Reading the interface between a minibinder and cytidylate kinase

An arginine reaches out from a surface loop of cytidylate kinase from Actinoplanes toevensis, offering a charged tip to pair with and a long stem to lean against. It belongs to the site covered by our starting design, a 75-residue minibinder with two helices joined by a loop.

Target sequence: MTGPRTVVLNGDLGSGKTTVSVALAERLGVRRVSIGDLYRQMAAEHGMTALQFNLHAELDDKIDHHIDQLQHDIAASGEPLVVDSRLAWHFFRGAYKVHLVTDPLVAARRVLGRPGGPVEQYTSIEDACTQLAARSESERQRFLTRYGADKTRLQNYDLICDTTSASPADIVTRIIECAAAPACFLDPHRVRQTSSTESDGEIVVLHQNPHFFAVCGGLRLDAAVRAGETLIPVQLVNEAEKVP

Starting binder: GEEREEKVRKALEAKTILLIKTLENLQDEADILQDMVDDKKRGLNLKGAAYIIKKMADDAEQAEFLVKRMKKEVE

Structure prediction before any mutation:
């Protein structure tokens, strides 16, 4: 074994991405890179007077070009990393691509910063829900326009992991254990059961955003629920994967 | 016989756990909506309220399905 493979993590705000990426980098003994932090640092370094801010759109494009080049350079370096980024999966082709999914209401509660958290950004749970959804959709459209990349296609990723109830330690363990193969781990309480799920076989799940529906494996799913599991392996199928 | 009764018991146990969780989610969602209505400083945000109501409707639908499934298990 020549050393750990680069892992790229993405997920919406409130998914636990920062916490998981920090813990993962610690466990793997590799450097963590946050592309979002680099973007914010470069934007701040190019901060302008109010007059110069009128060129904001042009400045953003220059920052994007620099960040794109930086990601290419980091990927080309061969250094094993944990990359915390909204779009690193697009640039780090050889990396193990991890996508974090979370119940939207749980994500909203996390960003709200219950007693003692920041008040000025999100003042209520409905405000957080609305702003998170809008921010995620704005980001999706921007990436589609600039890179032709749709972050909502789960086929982009090697591992999908549900952070709704599982601890960061459990998430990190799954990432490390599965680093060579495609996998999907969901919170069994978030898998909606259907009339067709009375089998003891593998759990097969259809993704119809924002829901996951059990197609088969219901007996195994029931057992996981009885056992209090917070992450279970499922085989993911995607109805949007219709091919002409 | 005893094997069938055990399968029914295990299915009812799992569905009960899921139902309780779904009802707890509904209670949380209702509490959030009540807080939105009671917030005299901000006024009611209709988009936010619609989002919570949609989530409640989805959870209620799931609860109904689980109950119907449990009834079917004992028939």
């Amino acid at each position: 074994m020549t050393g750990p493979r680069t892992v790229v993590l993405n997920g919406d705000l409130g998914s636990g991405k920062t916490t998981v990426s920090v813990a993962l980098a610690e466990r793997l003994g590799v450097r963590r890179v946050s592309i979002g932090d680099l973007y914010r640092q470069m934007a701040a370094e190019h901060g302008m007077t109010a007059l110069q801010f009128n060129l904001h759109a042009e400045l953003d494009d220059k920052i994007d070009h620099h960040i794109d080049q930086l990601q290419h350079d980091i990927a080309a370096s061969g250094e094993p990393l944990v990359v915390d980024s909204r779009l690193a999966w697009h640039f780090f082709r050889g990396a193990y691509k991890v996508h974090l999914v979370t119940d939207p209401l749980v994500a909203a509660r996390r960003v709200l910063g219950r007693p003692g958290g920041p008040v000025e950004q999100y003042t209520s749970i409905e405000d957080a829900c609305t702003q998170l959804a809008a921010r995620s959709e704005s980001e999706r459209q921007r990436f589609l326009t600039r890179y032709g990349a749709d972050k909502t296609r789960l086929q982009n990723y090697d591992l999908i992991c549900d952070t709704t109830s599982a601890s960061p330690a459990d998430i990190v363990t799954r990432i490390i254990e599965c680093a060579a193969a495609p996998a999907c781990f969901l919170d069994p309480h978030r898998v909606r059961q259907t009339s067709s799920t009375e089998s003891d076989g593998e759990i097969v799940v259809l993704h119809q955003n924002p829901h996951f529906f059990a197609v088969c494996g219901g007996l195994r799913l029931d057992a996981a629920v009885r056992a209090g599991e917070t992450l279970i392996p499922v085989q993911l199928v995607n109805e949007a994967e219709k091919v002409p | 016989g005893e094997e069938r009764e055990e399968k029914v018991r295990k299915a009812l146990e799992a569905k009960t756990i899921l139902l309780i969780k779904t009802l707890e989610n509904l209670q949380d969602e209702a509490d959030i909506l009540q807080d939105m209505v009671d917030d005299k400083k901000r006024g009611l945000n209709l988009k936010g309220a619609a989002y919570i109501i949609k989530k409640m409707a989805d959870d209620a639908e799931q609860a109904e399905f689980l109950v119907k499934r449990m009834k079917k298990e004992v028939e």

Every structure here is generated by a model, and every effect on binding is predicted rather than measured.

The arginine is the target's R192, and the binder's second helix meets it with D58, D59 and Q62. The first helix runs from the target's D222, V225 and R226 across to its I125 and E126. Each mutant carries replacements in the binder and is compared with the current lead, which at first is the starting design.

Q: In the binder's first helix, A14 rests against the target's D222, and I17 against its V225. What does A14E+I17V do?

A: The modelled interface deteriorates sharply, and the mutant cannot be placed reliably on the target. Glutamate may be repelled by D222, and valine may lose reach toward V225, but the two effects cannot be separated here.

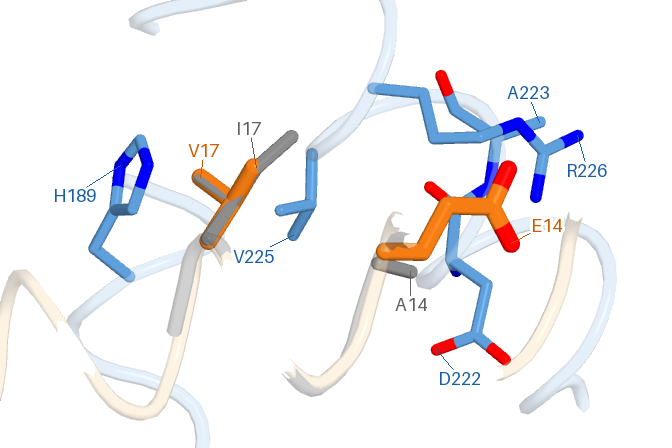
A14E+I17V laid onto the earlier pose near target D222, V225 and R226, with old side chains gray, new ones orange and target residues blue. Dashes in these pictures mark polar contacts in a single prediction; the discussion ignores those that don't recur across predictions.

Q: The binder's K15 forms a salt bridge with target D222 and a hydrogen bond with target Q193. How does K15N fare?

A: It makes the modelled interface deteriorate, leaving no dependable pose. Asparagine is shorter and neutral, so it probably cannot replace lysine's reach and charge.

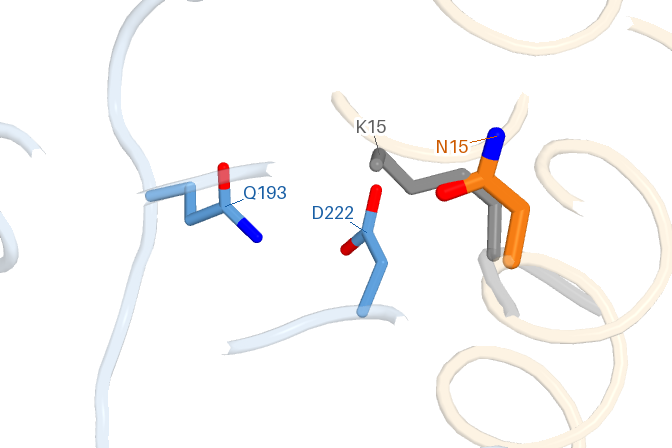
K15N beside target Q193 and D222.

Q: On the second helix, Q62 lies against the target's R192. What happens with Q62N?

A: A large deterioration follows, and the model settles on no convincing arrangement. The amide is retained on a side chain one carbon shorter, which suggests that reach matters here.

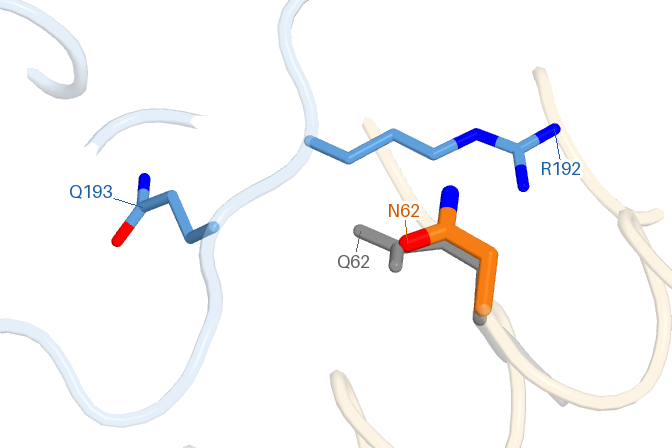
Q62N beside target R192 and Q193.

Q: K15 bonds with target Q193 and D222, while the binder's F65 covers the target loop from Q193 to S195. What about K15F+F65W?

A: The modelled interface deteriorates severely, with no trustworthy pose. Phenylalanine, like asparagine, removes the charge facing D222, and tryptophan may be too bulky for the loop. Either could be responsible.

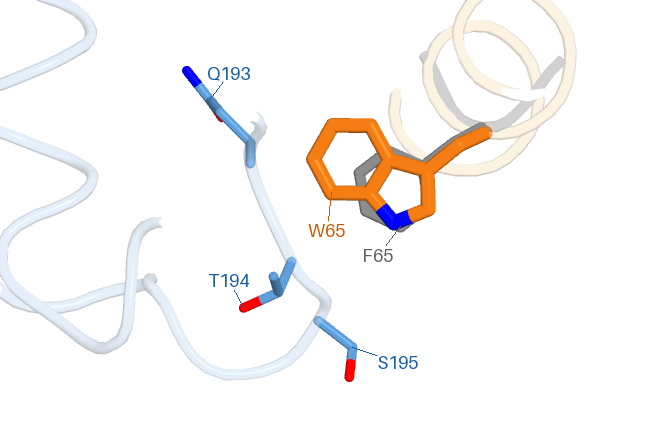
F65W laid onto the earlier pose beside target Q193, T194 and S195.

Q: A14 touches the target's D222 with just a methyl group. What does A14N do?

A: Again the modelled interface deteriorates greatly, and the binder's position is uncertain. Asparagine is uncharged, so a lack of room may explain both this result and the earlier one with glutamate.

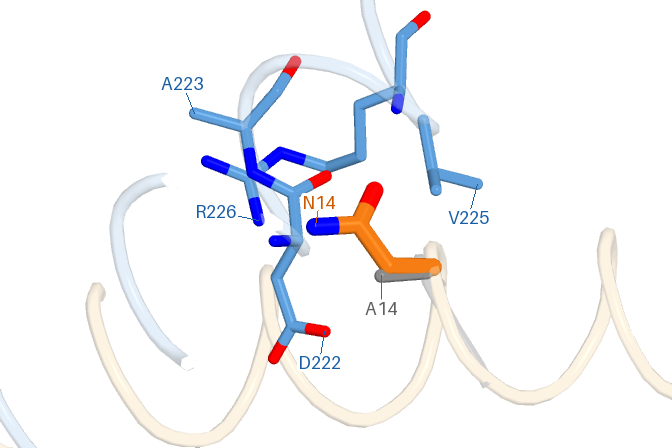
A14N laid onto the earlier pose near target D222, A223, V225 and R226.

Q: The binder's L18 nestles against target H189 and V225. Does L18I make a difference?

A: Yes, the modelled interface deteriorates, and no clear pose emerges. Isoleucine has the same atoms as leucine but branches nearer the backbone, so shape is the likely issue.

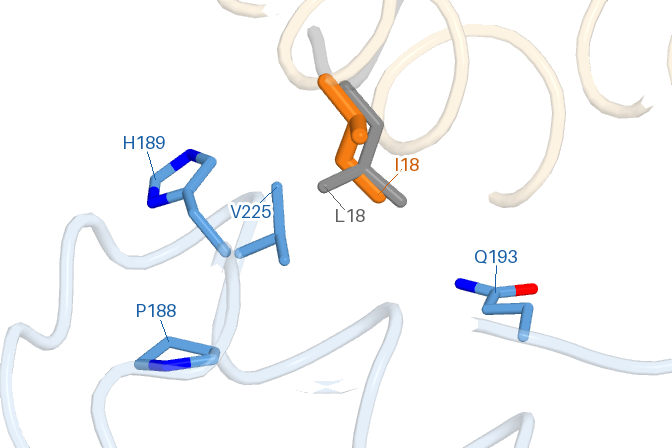
L18I among target P188, H189, Q193 and V225.

Q: Back at A14, next to target D222, what comes of the hydrophobic replacement A14I?

A: The modelled interface deteriorates steeply, with no credible placement. Acidic, polar and hydrophobic replacements here all exceed alanine in size, which points to a tight space.

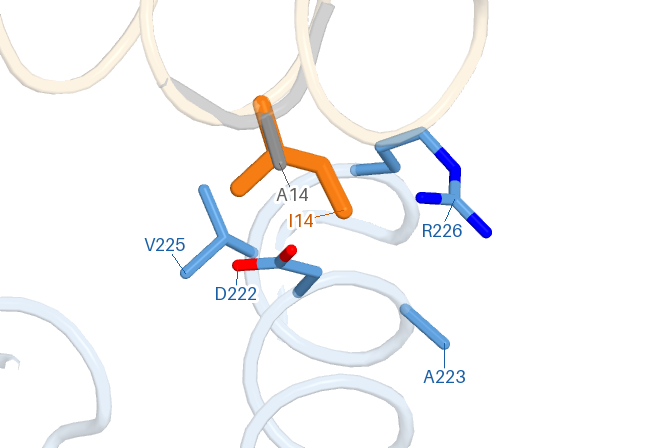
A14I laid onto the earlier pose near target D222, A223, V225 and R226.

Q: D58 of the binder has a backbone hydrogen bond with target R192 and leans on target H211. How does D58H turn out?

A: The result is a deterioration, without a reliable model of the complex. A small acidic side chain plausibly fits between arginine and histidine better than a larger, mostly neutral ring.

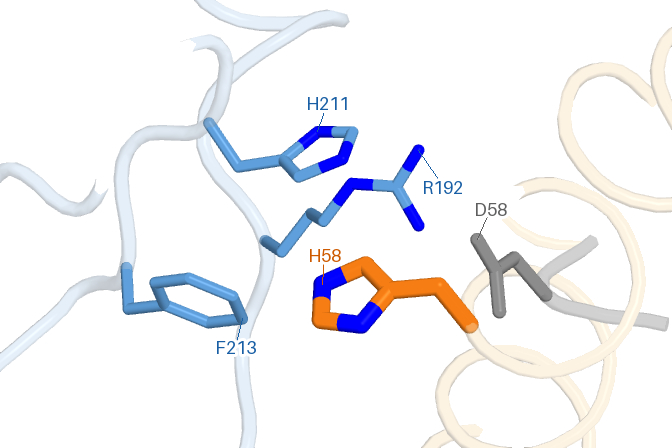
D58H near target R192, H211 and F213.

Q: Late in the first helix, M36 lies against the target's E126. What does M36Q do?

A: The modelled interface improves greatly. Q36 forms a hydrogen bond with E126, and an amide probably suits that carboxylate better than methionine's nonpolar tip. The binder's R42 also moves its hydrogen bond from target T123 to S124, while binder E29 and Y51 gain contacts with target L105 and T130, respectively. This mutant becomes the current lead.

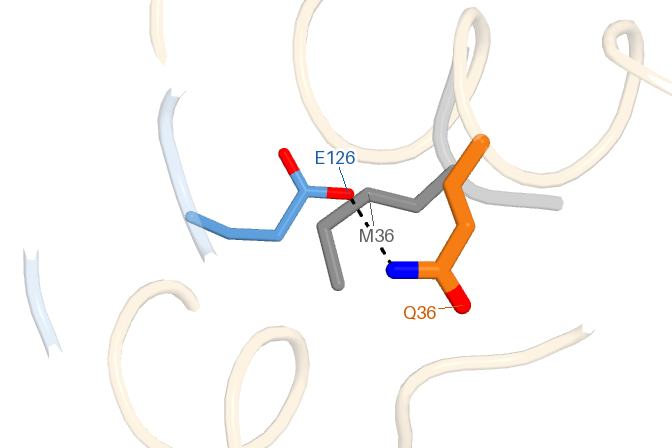
M36Q beside target E126.

Q: In the binder's loop, R42 now hydrogen bonds to target S124 and pairs with target E126, while D58 bonds with target R192 and H211. How does R42S+D58P fare?

A: The modelled interface deteriorates heavily, and the pose is left in doubt. Serine cannot make the salt bridge, and proline tends to disrupt a helix, so both may contribute.

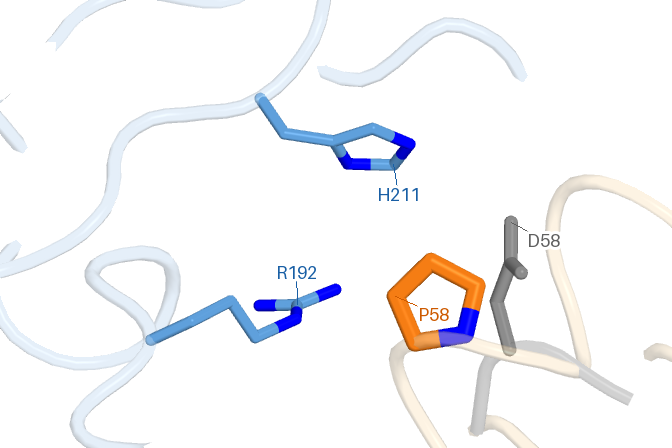
D58P beside target R192 and H211.

Q: The binder's Q36 hydrogen bonds to target E126. What happens with Q36K?

A: There is a large deterioration in the modelled interface. K36 touches E126 without a hydrogen bond or salt bridge, and the binder's R42 loses its own bridge to E126. Lysine may displace the arginine without taking over its role: opposite charges still need a suitable geometry.

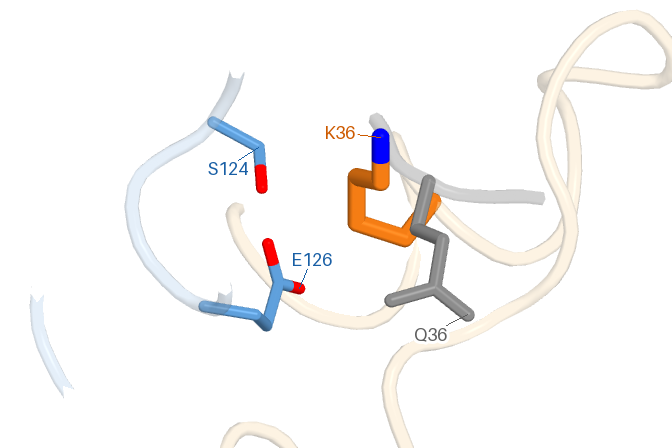
Q36K near target S124 and E126.

Q: On the second helix, K55 forms a salt bridge with target D103 and rests on target L105. What about K55R?

A: The modelled interface improves. R55 keeps both interactions, while the binder's I32 shifts from target I125 to L105 and the recent E29 and Y51 contacts drop away. Arginine's broad, flat tip may fit D103 better, though the contacts alone do not explain the gain. K55R joins M36Q in the current lead.

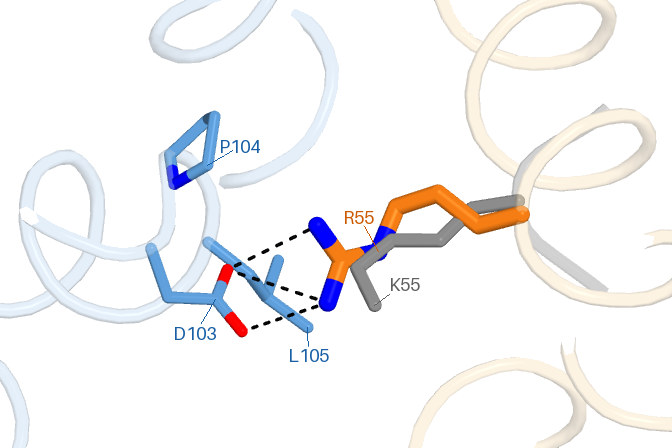
K55R beside target D103, P104 and L105.

Q: The binder's Q62 still leans on target R192. How does Q62I turn out?

A: The modelled interface deteriorates drastically, and no firm pose is found. Like asparagine, isoleucine reaches less far than glutamine, which may be their shared problem.

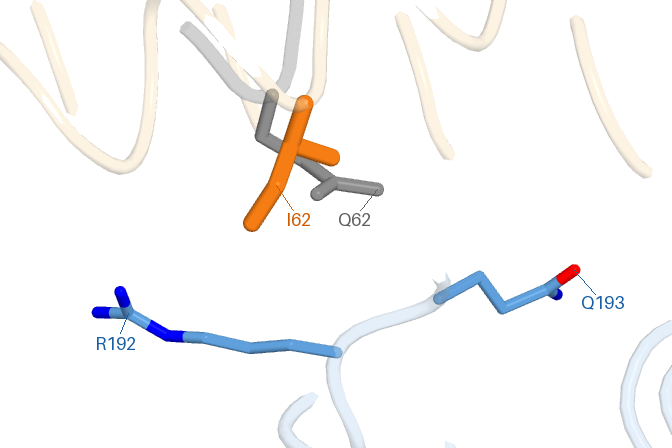
Q62I beside target R192 and Q193.

Q: On the first helix, K10 touches target R226 and has a backbone hydrogen bond with it, bringing two positive charges close. Q62 rests on target R192. What does K10L+Q62Y do?

A: It improves the modelled interface. L10 keeps both interactions with R226 without the like charge. Y62 lies against R192 and Q193 and hydrogen bonds to the Q193 backbone, although the binder's L18 and I52 lose touch with target H189 and E126, respectively. Less repulsion and longer reach are both plausible reasons, and neither is tested alone. Both replacements enter the current lead.

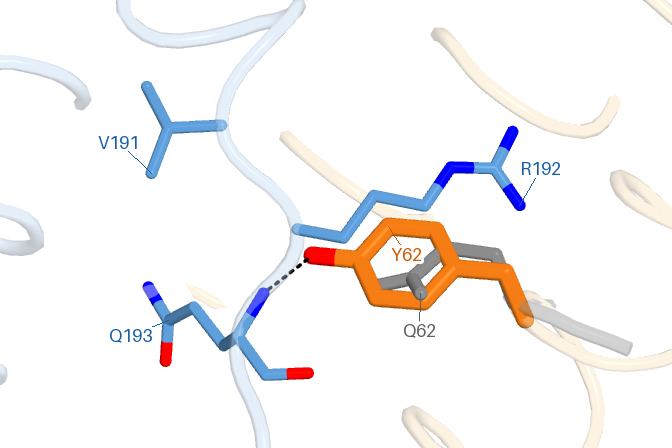
Q62Y beside target V191, R192 and Q193.

Q: The binder's A11 only grazes target D222 and R226, while its D59 forms a salt bridge with target R192. What comes of A11G+D59K?

A: The modelled interface deteriorates sharply, with no dependable placement. Lysine presumably turns attraction to R192 into repulsion, and glycine may loosen the first helix.

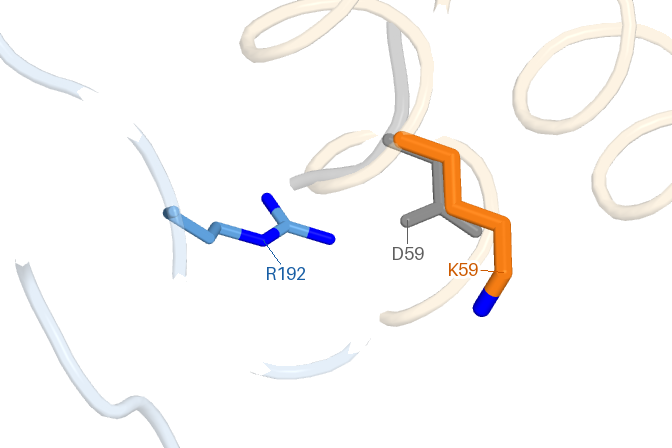
D59K laid onto the earlier pose beside target R192.

Q: Early in the second helix, K47 just brushes target T130, and Y51 sits on target C129. How does K47R+Y51R fare?

A: This pair makes the modelled interface deteriorate. Both arginines make only glancing contact, and target E126 loses its bonds with binder Q36 and R42, though it gains a backbone hydrogen bond with binder A49. Losing the tyrosine ring may let this end of the binder shift, but K47R could also play a part.

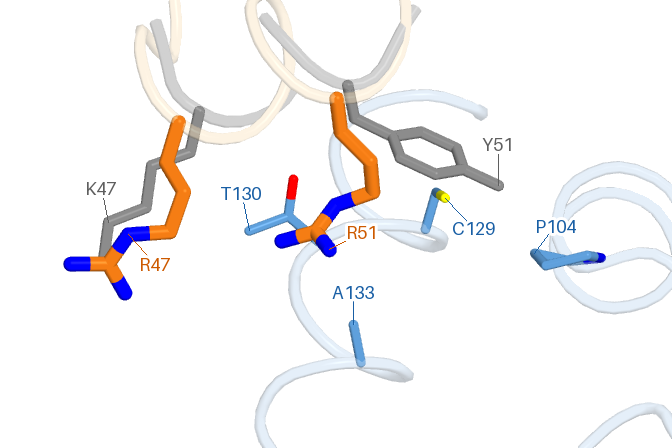
K47R+Y51R near target P104, C129, T130 and A133.

Q: A11 lies at the fringe of target D222 and R226, and Y62 engages target R192 and Q193. What happens with A11K+Y62S?

A: The modelled interface deteriorates greatly. K11 gains a salt bridge with target E198 and contact with target L219, but S62 scarcely reaches R192. The binder also loses the D59 salt bridge to R192 and the hold of D58 on target H211. The new bridge apparently cannot offset these losses.

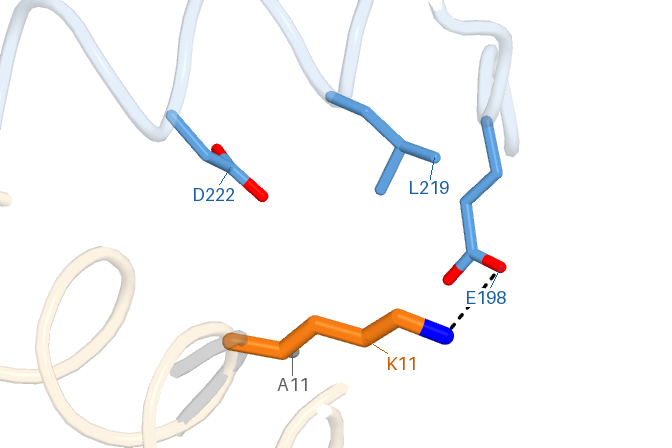
A11K near target E198, L219 and D222.

The best design overall is K10L+M36Q+K55R+Q62Y, whose interface is confidently modelled and greatly improved over the start.

Final binder: GEEREEKVRLALEAKTILLIKTLENLQDEADILQDQVDDKKRGLNLKGAAYIIKRMADDAEYAEFLVKRMKKEVE

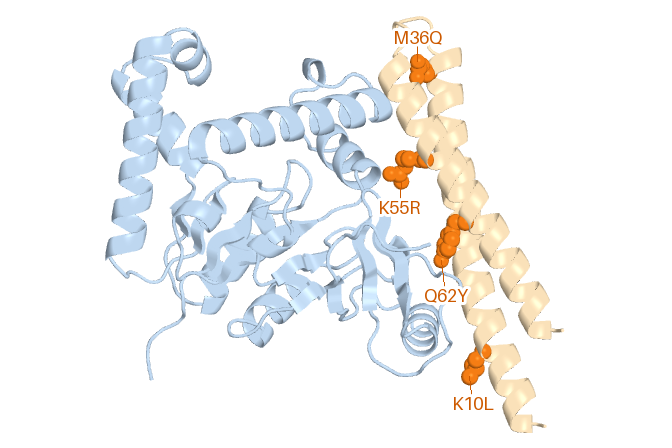
The final complex, with the target pale blue, the binder pale orange and the side chains of K10L+M36Q+K55R+Q62Y as orange spheres.

What does this target want from a binder? Around its R192 loop, the predictions favor aspartates at binder positions 58 and 59, a long side chain with a polar tip, such as tyrosine, at 62, and the retained phenylalanine at 65. Along the target helix bearing D222, V225 and R226, they favor a tiny alanine at 14, a positive lysine at 15 and hydrophobic I17 and L18. A neutral leucine at 10 is favored together with Y62.

At the other end, the predictions favor glutamine at binder position 36 to hydrogen bond with target E126, and arginine at 55 to pair with target D103, with the binder's R42 and Y51 left in place. They argue against anything bulky at 14, shorter side chains at 62, isoleucine at 18, lysine at 36, histidine or proline at 58, and a positive charge at 59 facing the target's R192.